# Varying a minibinder against cysteine dioxygenase

The target was cysteine dioxygenase from Phycisphaerae, possibly a single domain of the protein.

Target sequence: MVEEHLDLDGLRAELNRYPDGTPMDVLNGLLQRVQVSCEDVASSISFGDEEYERNPICSGPGWELVCICWRPGQTSPVHDHRGSGCGILVLRGTLTETVFETTSDGPMAKTGSRDLHQGEICASHDDDIHRIENAGEENLVTLHVYTPPLRDVRLFDAATGAVRPLTYDHVTGRPIYSVTG

The starting binder had 64 residues, with two helices facing the target: GKEEELKRLIREAQRLQNQMEAVKAQIEATPEGSERDIALRAEYHALQNAFGKVKKKIIELMFQ

A model of the two together, with the target as the first chain:
């Protein structure tokens, strides 16, 4: 049996089949087939000096694609994706993911850490709490699929366990996925 | 207060975001490699950095 690779157009066509959001097992299977390079999204590659940059590529019914660019040392906050699944494919560099769980009365527990190299993927359910960072010495470029599109996020202070709900308007005044971040 | 400062920072982030969107639209309408393209990309980069600083302050304030 021959497994067909997906370019960006093919990925969009598959995602369009799920206007209410792609089931996570399906999303994981799609991302394993994706063959997209930095050249394919070159117009969406942009790096910031102060923070990682979120560069929207395109969107459709029930999904959005975002290219995120990280200089060495840049990191996301500790967060979840309330109401949305998240799939990540590494296009260049090495992504470090740390997974967290809440505790009853203080610092959050780190429950896992892994590196993803070029061509590797991960998928997160909406309640999974994680931090993404470029802990390496070279630039990191990642392709993100949010399904349905990202609207709600909770931010966590891992040291104290404090939680702050963040709608996409709290930080930027606009949906994160509709504007380069 | 904290709530007032957070609202101020969010309005500043929105202002910077609007500026970035406007500059990006101009970049998309400008021939790549022209003098205008180079200037617009430099302006976009400066706006990205200012926006990043404001985002950091917002997150820090949210957890005070």

The site was mostly loops and strands, drawn from three target stretches: S43 to P56, rich in acidic residues; L155 to R164; and D169 to G181. All structures and outcomes here were computed, with nothing measured in a lab. Each candidate was made from, and compared with, the best design so far, called the incumbent. Replacements always refer to the binder.

1. There was reason to expect that F63->Q weakened binding. In the binder's terminal loop, F63 had rested against target L155 to D157 and A162 to R164. With glutamine, the binder could not be placed reliably, suggesting that the ring helped anchor this design. The start remained the incumbent.

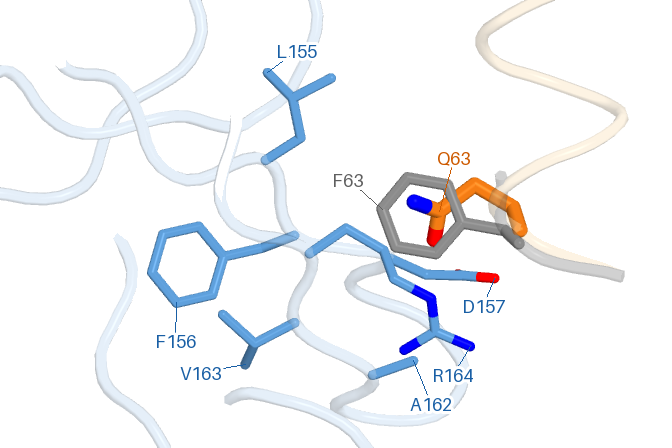
F63->Q overlaid on the earlier pose, with the old side chain gray, the new one orange, and target L155 to D157 and A162 to R164 blue. Dashes in these pictures mark polar contacts in a single prediction; the discussion ignores those that don't recur across predictions.

2. E21->Q + H45->R was predicted to make little difference to binding. In the first helix, position 21 gave up a salt bridge to target R174; in the second, position 45 lost a hydrogen bond to target D49. Binder K55 gained contact with target Y177, perhaps compensating. Neither replacement was kept.

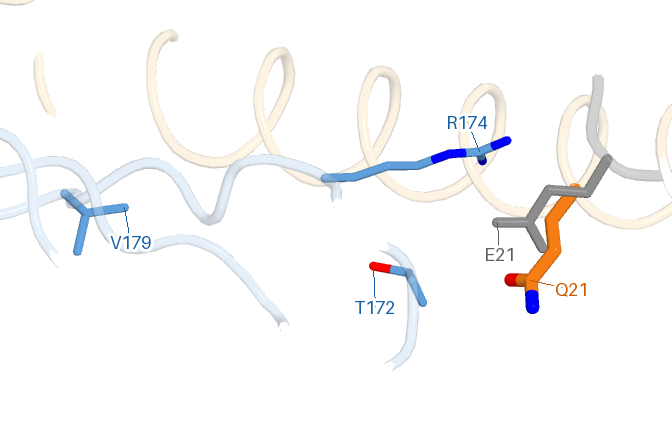
E21->Q beside target T172, R174 and V179.

3. G52->Q + M62->D was flagged for a predicted affinity loss. In the second helix, G52 had grazed target E50 and E51, while M62 lay against target R164. The candidate's placement was uncertain, so crowding at 52 and lost packing at 62 remained guesses. The incumbent stayed.

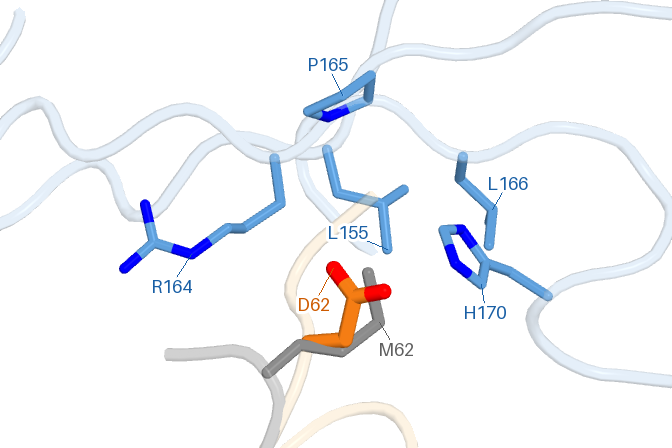
M62->D overlaid on the earlier pose, near target L155, R164 and L166.

4. Q14->H + Q64->D was expected to leave binding neither stronger nor weaker. The first-helix histidine only brushed target Y177, and the terminal aspartate lost a faint contact with target R164. Both positions seemed peripheral, and the pair was dropped.

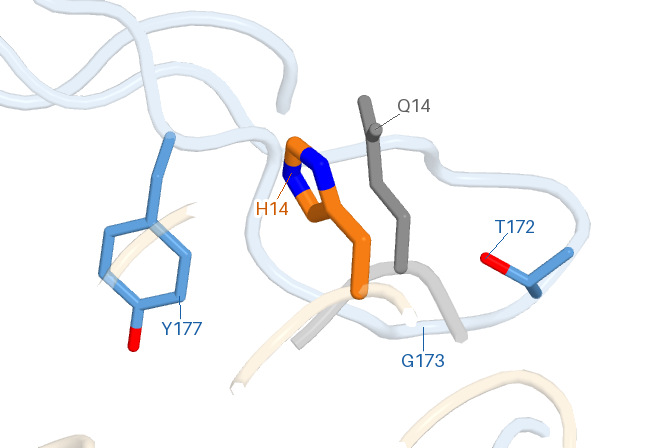
Q14->H with target T172, G173 and Y177.

5. Q14->F + K24->R left predicted binding about the same. Neither first-helix residue had held a consistent contact. The phenylalanine merely skimmed target R174, and the arginine target N55 and P56, apparently too little to matter. The incumbent stayed.

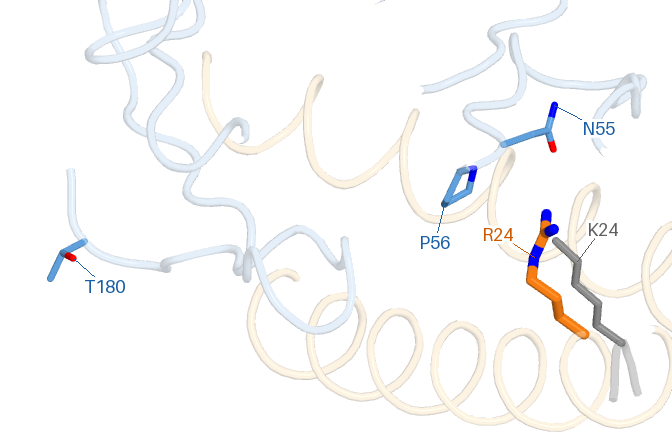
K24->R near target N55, P56 and T180.

6. The flag on K24->T + F63->L was a computed loss of affinity. Binder K24 had no regular partner, whereas F63 covered the target strands around F156 and V163. Losing the ring was the likelier cause, but the paired replacements and an unreliable pose left that unproven. Neither was kept.

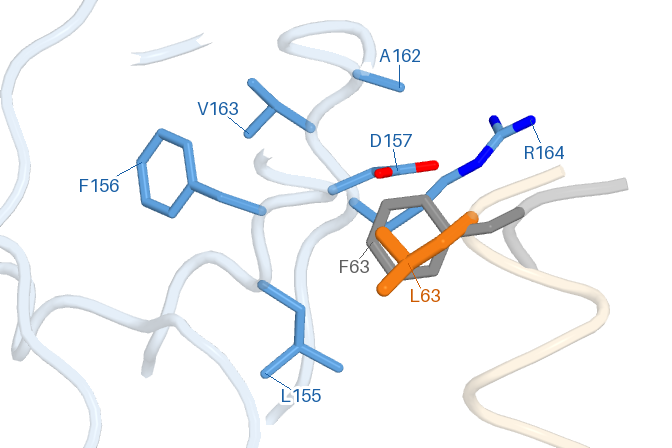
F63->L against target L155 to D157 and A162 to R164.

7. There was reason to expect stronger binding from Q17->N. In the first helix, glutamine had leaned on target R174; asparagine, one carbon shorter, hydrogen-bonded to it. Binder F51 also settled against target R174 and P175, and binder A13 against target Y177, although binder K56 lost a hydrogen bond to the backbone of target E50. The shorter amide may have allowed a closer fit. This candidate became the incumbent.

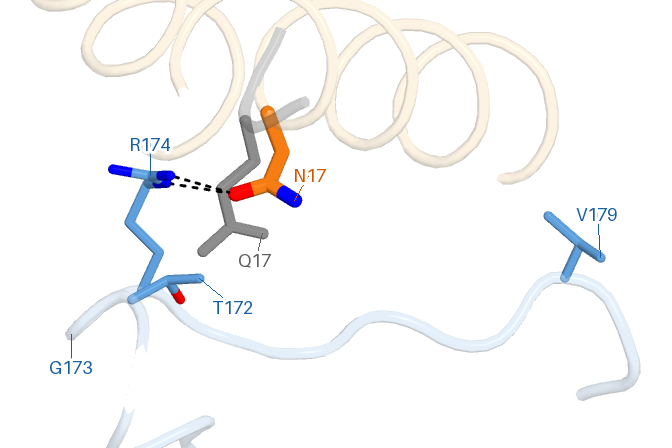
Q17->N among target T172, G173, R174 and V179.

8. N17->Q + N49->Y was predicted to impair binding. It undid the previous replacement and removed a second-helix asparagine that hydrogen-bonded to both the backbone and side chain of target D49. No dependable pose emerged. The reversal alone might have explained the decline, leaving tyrosine's effect unknown. The incumbent stood.

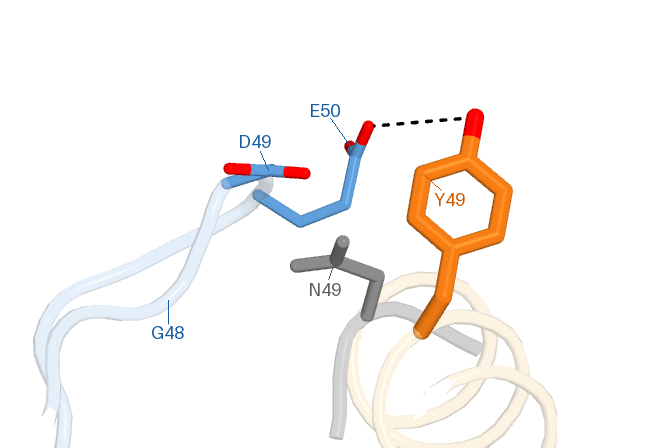
N49->Y beside target G48, D49 and E50.

9. N17->R drew a flag for a modelled affinity loss. It put a long, positive side chain where asparagine had bonded to the likewise positive target R174. Repulsion or crowding was plausible, though the complex was too uncertain to show either. Binder N17 was retained.

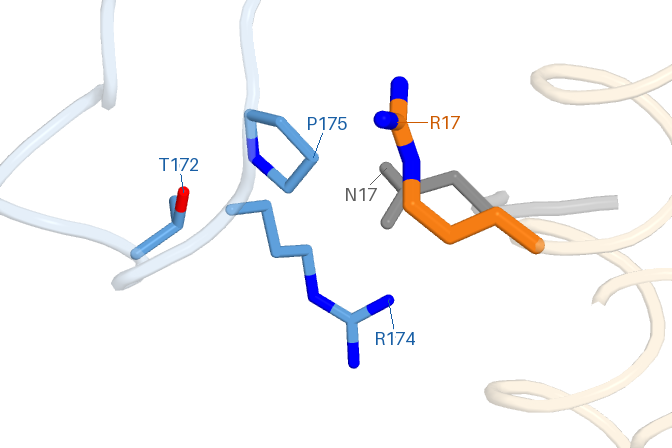
N17->R near target T172, R174 and P175.

10. F51->V was expected to make binding weaker. The second-helix ring had pressed against target R174 and P175, which valine seemed too short to reach. Binder N17 also lost its hydrogen bond to target R174. New contacts elsewhere, including a bond from binder Y44 to that arginine, apparently fell short, and F51 stayed.

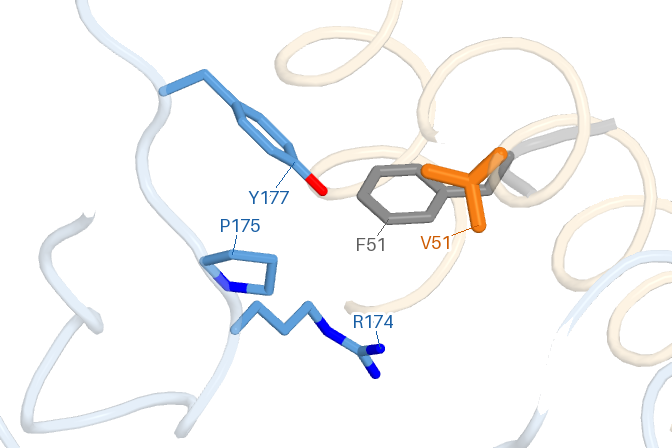
F51->V with target R174, P175 and Y177.

11. E21->R was predicted to improve binding by a large margin. Glutamate had formed a salt bridge with target R174; arginine formed one with target D169 instead and lay along target V171 and T172. Binder N17 switched its hydrogen bonding from target R174 to D169 and T172. Reversing the charge appeared to let both first-helix residues grip this loop together. The candidate became the incumbent.

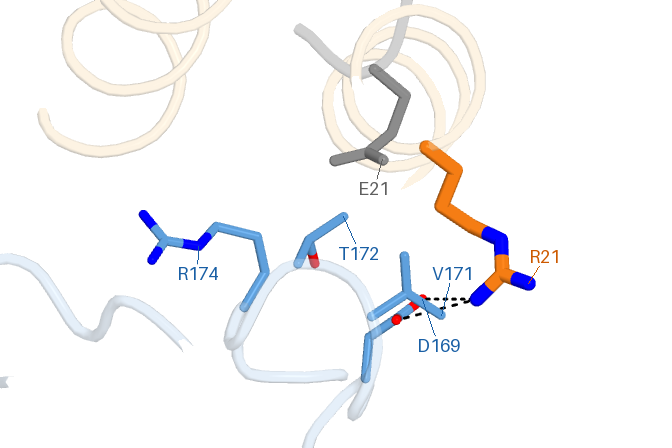
E21->R among target D169, V171, T172 and R174.

12. K55->N + F63->W was flagged for a predicted affinity gain. In the second helix, lysine had hydrogen-bonded to target Y52 and touched target P175; asparagine bonded to target E51 and Y177 instead. Tryptophan covered the same target strands as phenylalanine, adding V163 to the incumbent's contacts, and binder R11 reached target V179. Neither replacement could be credited alone, and both entered the new incumbent.

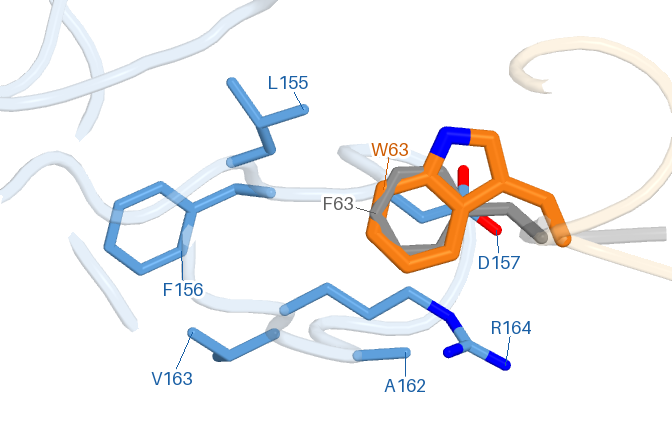
F63->W against target L155 to D157 and A162 to R164.

13. There was reason to expect about the same binding from M62->L. Leucine preserved the packing against target R164 and Y177, though the backbone hydrogen bond to R164 disappeared. Another hydrophobic side chain seemed adequate at this end of the helix, but the incumbent kept methionine.

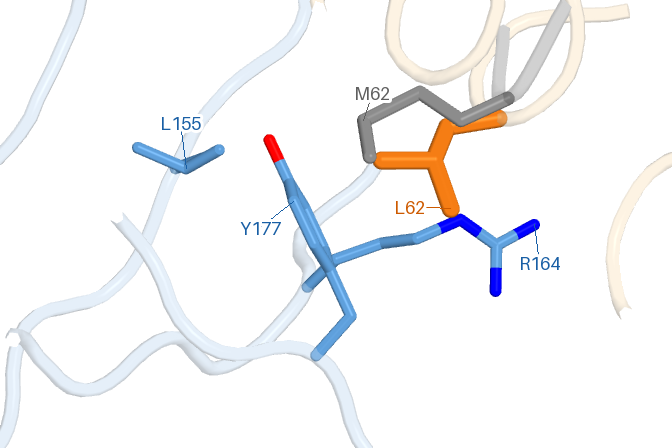
M62->L beside target L155, R164 and Y177.

14. N55->M + I58->W was predicted to impair binding severely. Methionine lost the hydrogen bonds to target E51 and Y177, while position 58, a helical turn away, left Y177 for target R164 and L166. Binder N17 also lost packing. Missing polar bonds, added bulk or both may have unsettled the interface, and the pair was discarded.

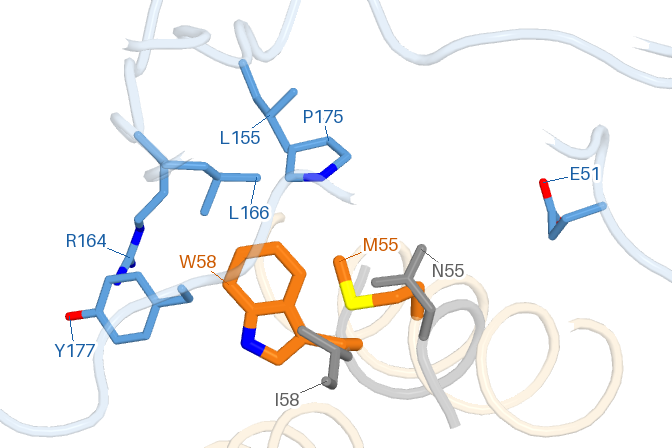
N55->M + I58->W with target E51, R164, L166, P175 and Y177.

15. K7->E + W63->R was flagged as roughly neutral for computed affinity. First-helix position 7 still touched target V179, but arginine at 63 let go of the target strands. New hydrogen bonds from binder K24 and R41 to the target backbone at P56 and S43, respectively, may have compensated, though the contacts did not fully explain this tolerance. The incumbent stayed.

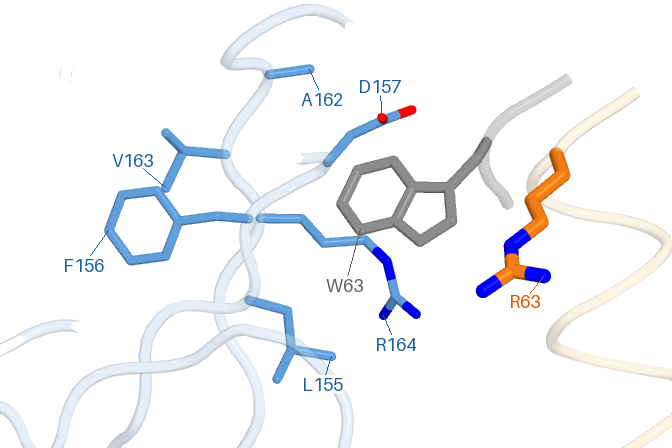
W63->R with target L155 to D157 and A162 to R164.

16. Weaker binding was expected from N55->F. The ring rested on target P175 and Y177 but could not reproduce asparagine's hydrogen bonds to target E51 and Y177. This single replacement suggested that those bonds mattered more here than hydrophobic bulk. It was not kept.

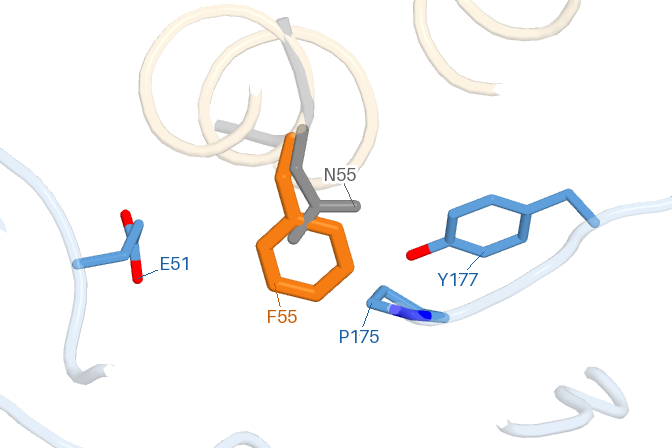
N55->F near target E51, P175 and Y177.

The best design overall was candidate 12, carrying Q17->N + E21->R + K55->N + F63->W. It had a confidently modelled interface and was predicted to bind far better than the start.

Final sequence: GKEEELKRLIREAQRLNNQMRAVKAQIEATPEGSERDIALRAEYHALQNAFGKVNKKIIELMWQ

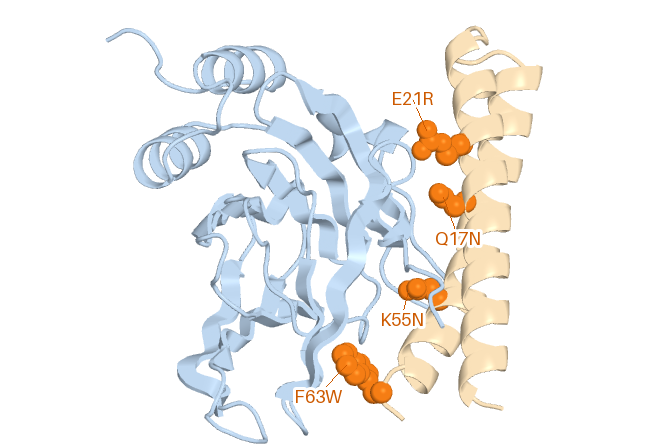
The final complex, with the target pale blue, the binder pale orange and side chains that differ from the start as orange spheres.

What does this target want from a binder? On the first helix, the predictions favored a short amide at 17 and arginine at 21, together engaging target D169 and T172. On the second, they favored an aromatic ring at 51 against target R174 and P175, and a small hydrogen-bonding residue at 55 for target E51 and Y177. Binder Q48, N49 and K56 supplied polar partners for the target's acidic stretch, while hydrophobic I58 and methionine or leucine at 62 met target Y177.

The predictions also leaned toward an aromatic residue at binder position 63, although one later candidate tolerated arginine there alongside another replacement. They argued against longer side chains at 17, shrinking 51 to valine, and hydrophobic replacements at 55, especially methionine combined with tryptophan at 58.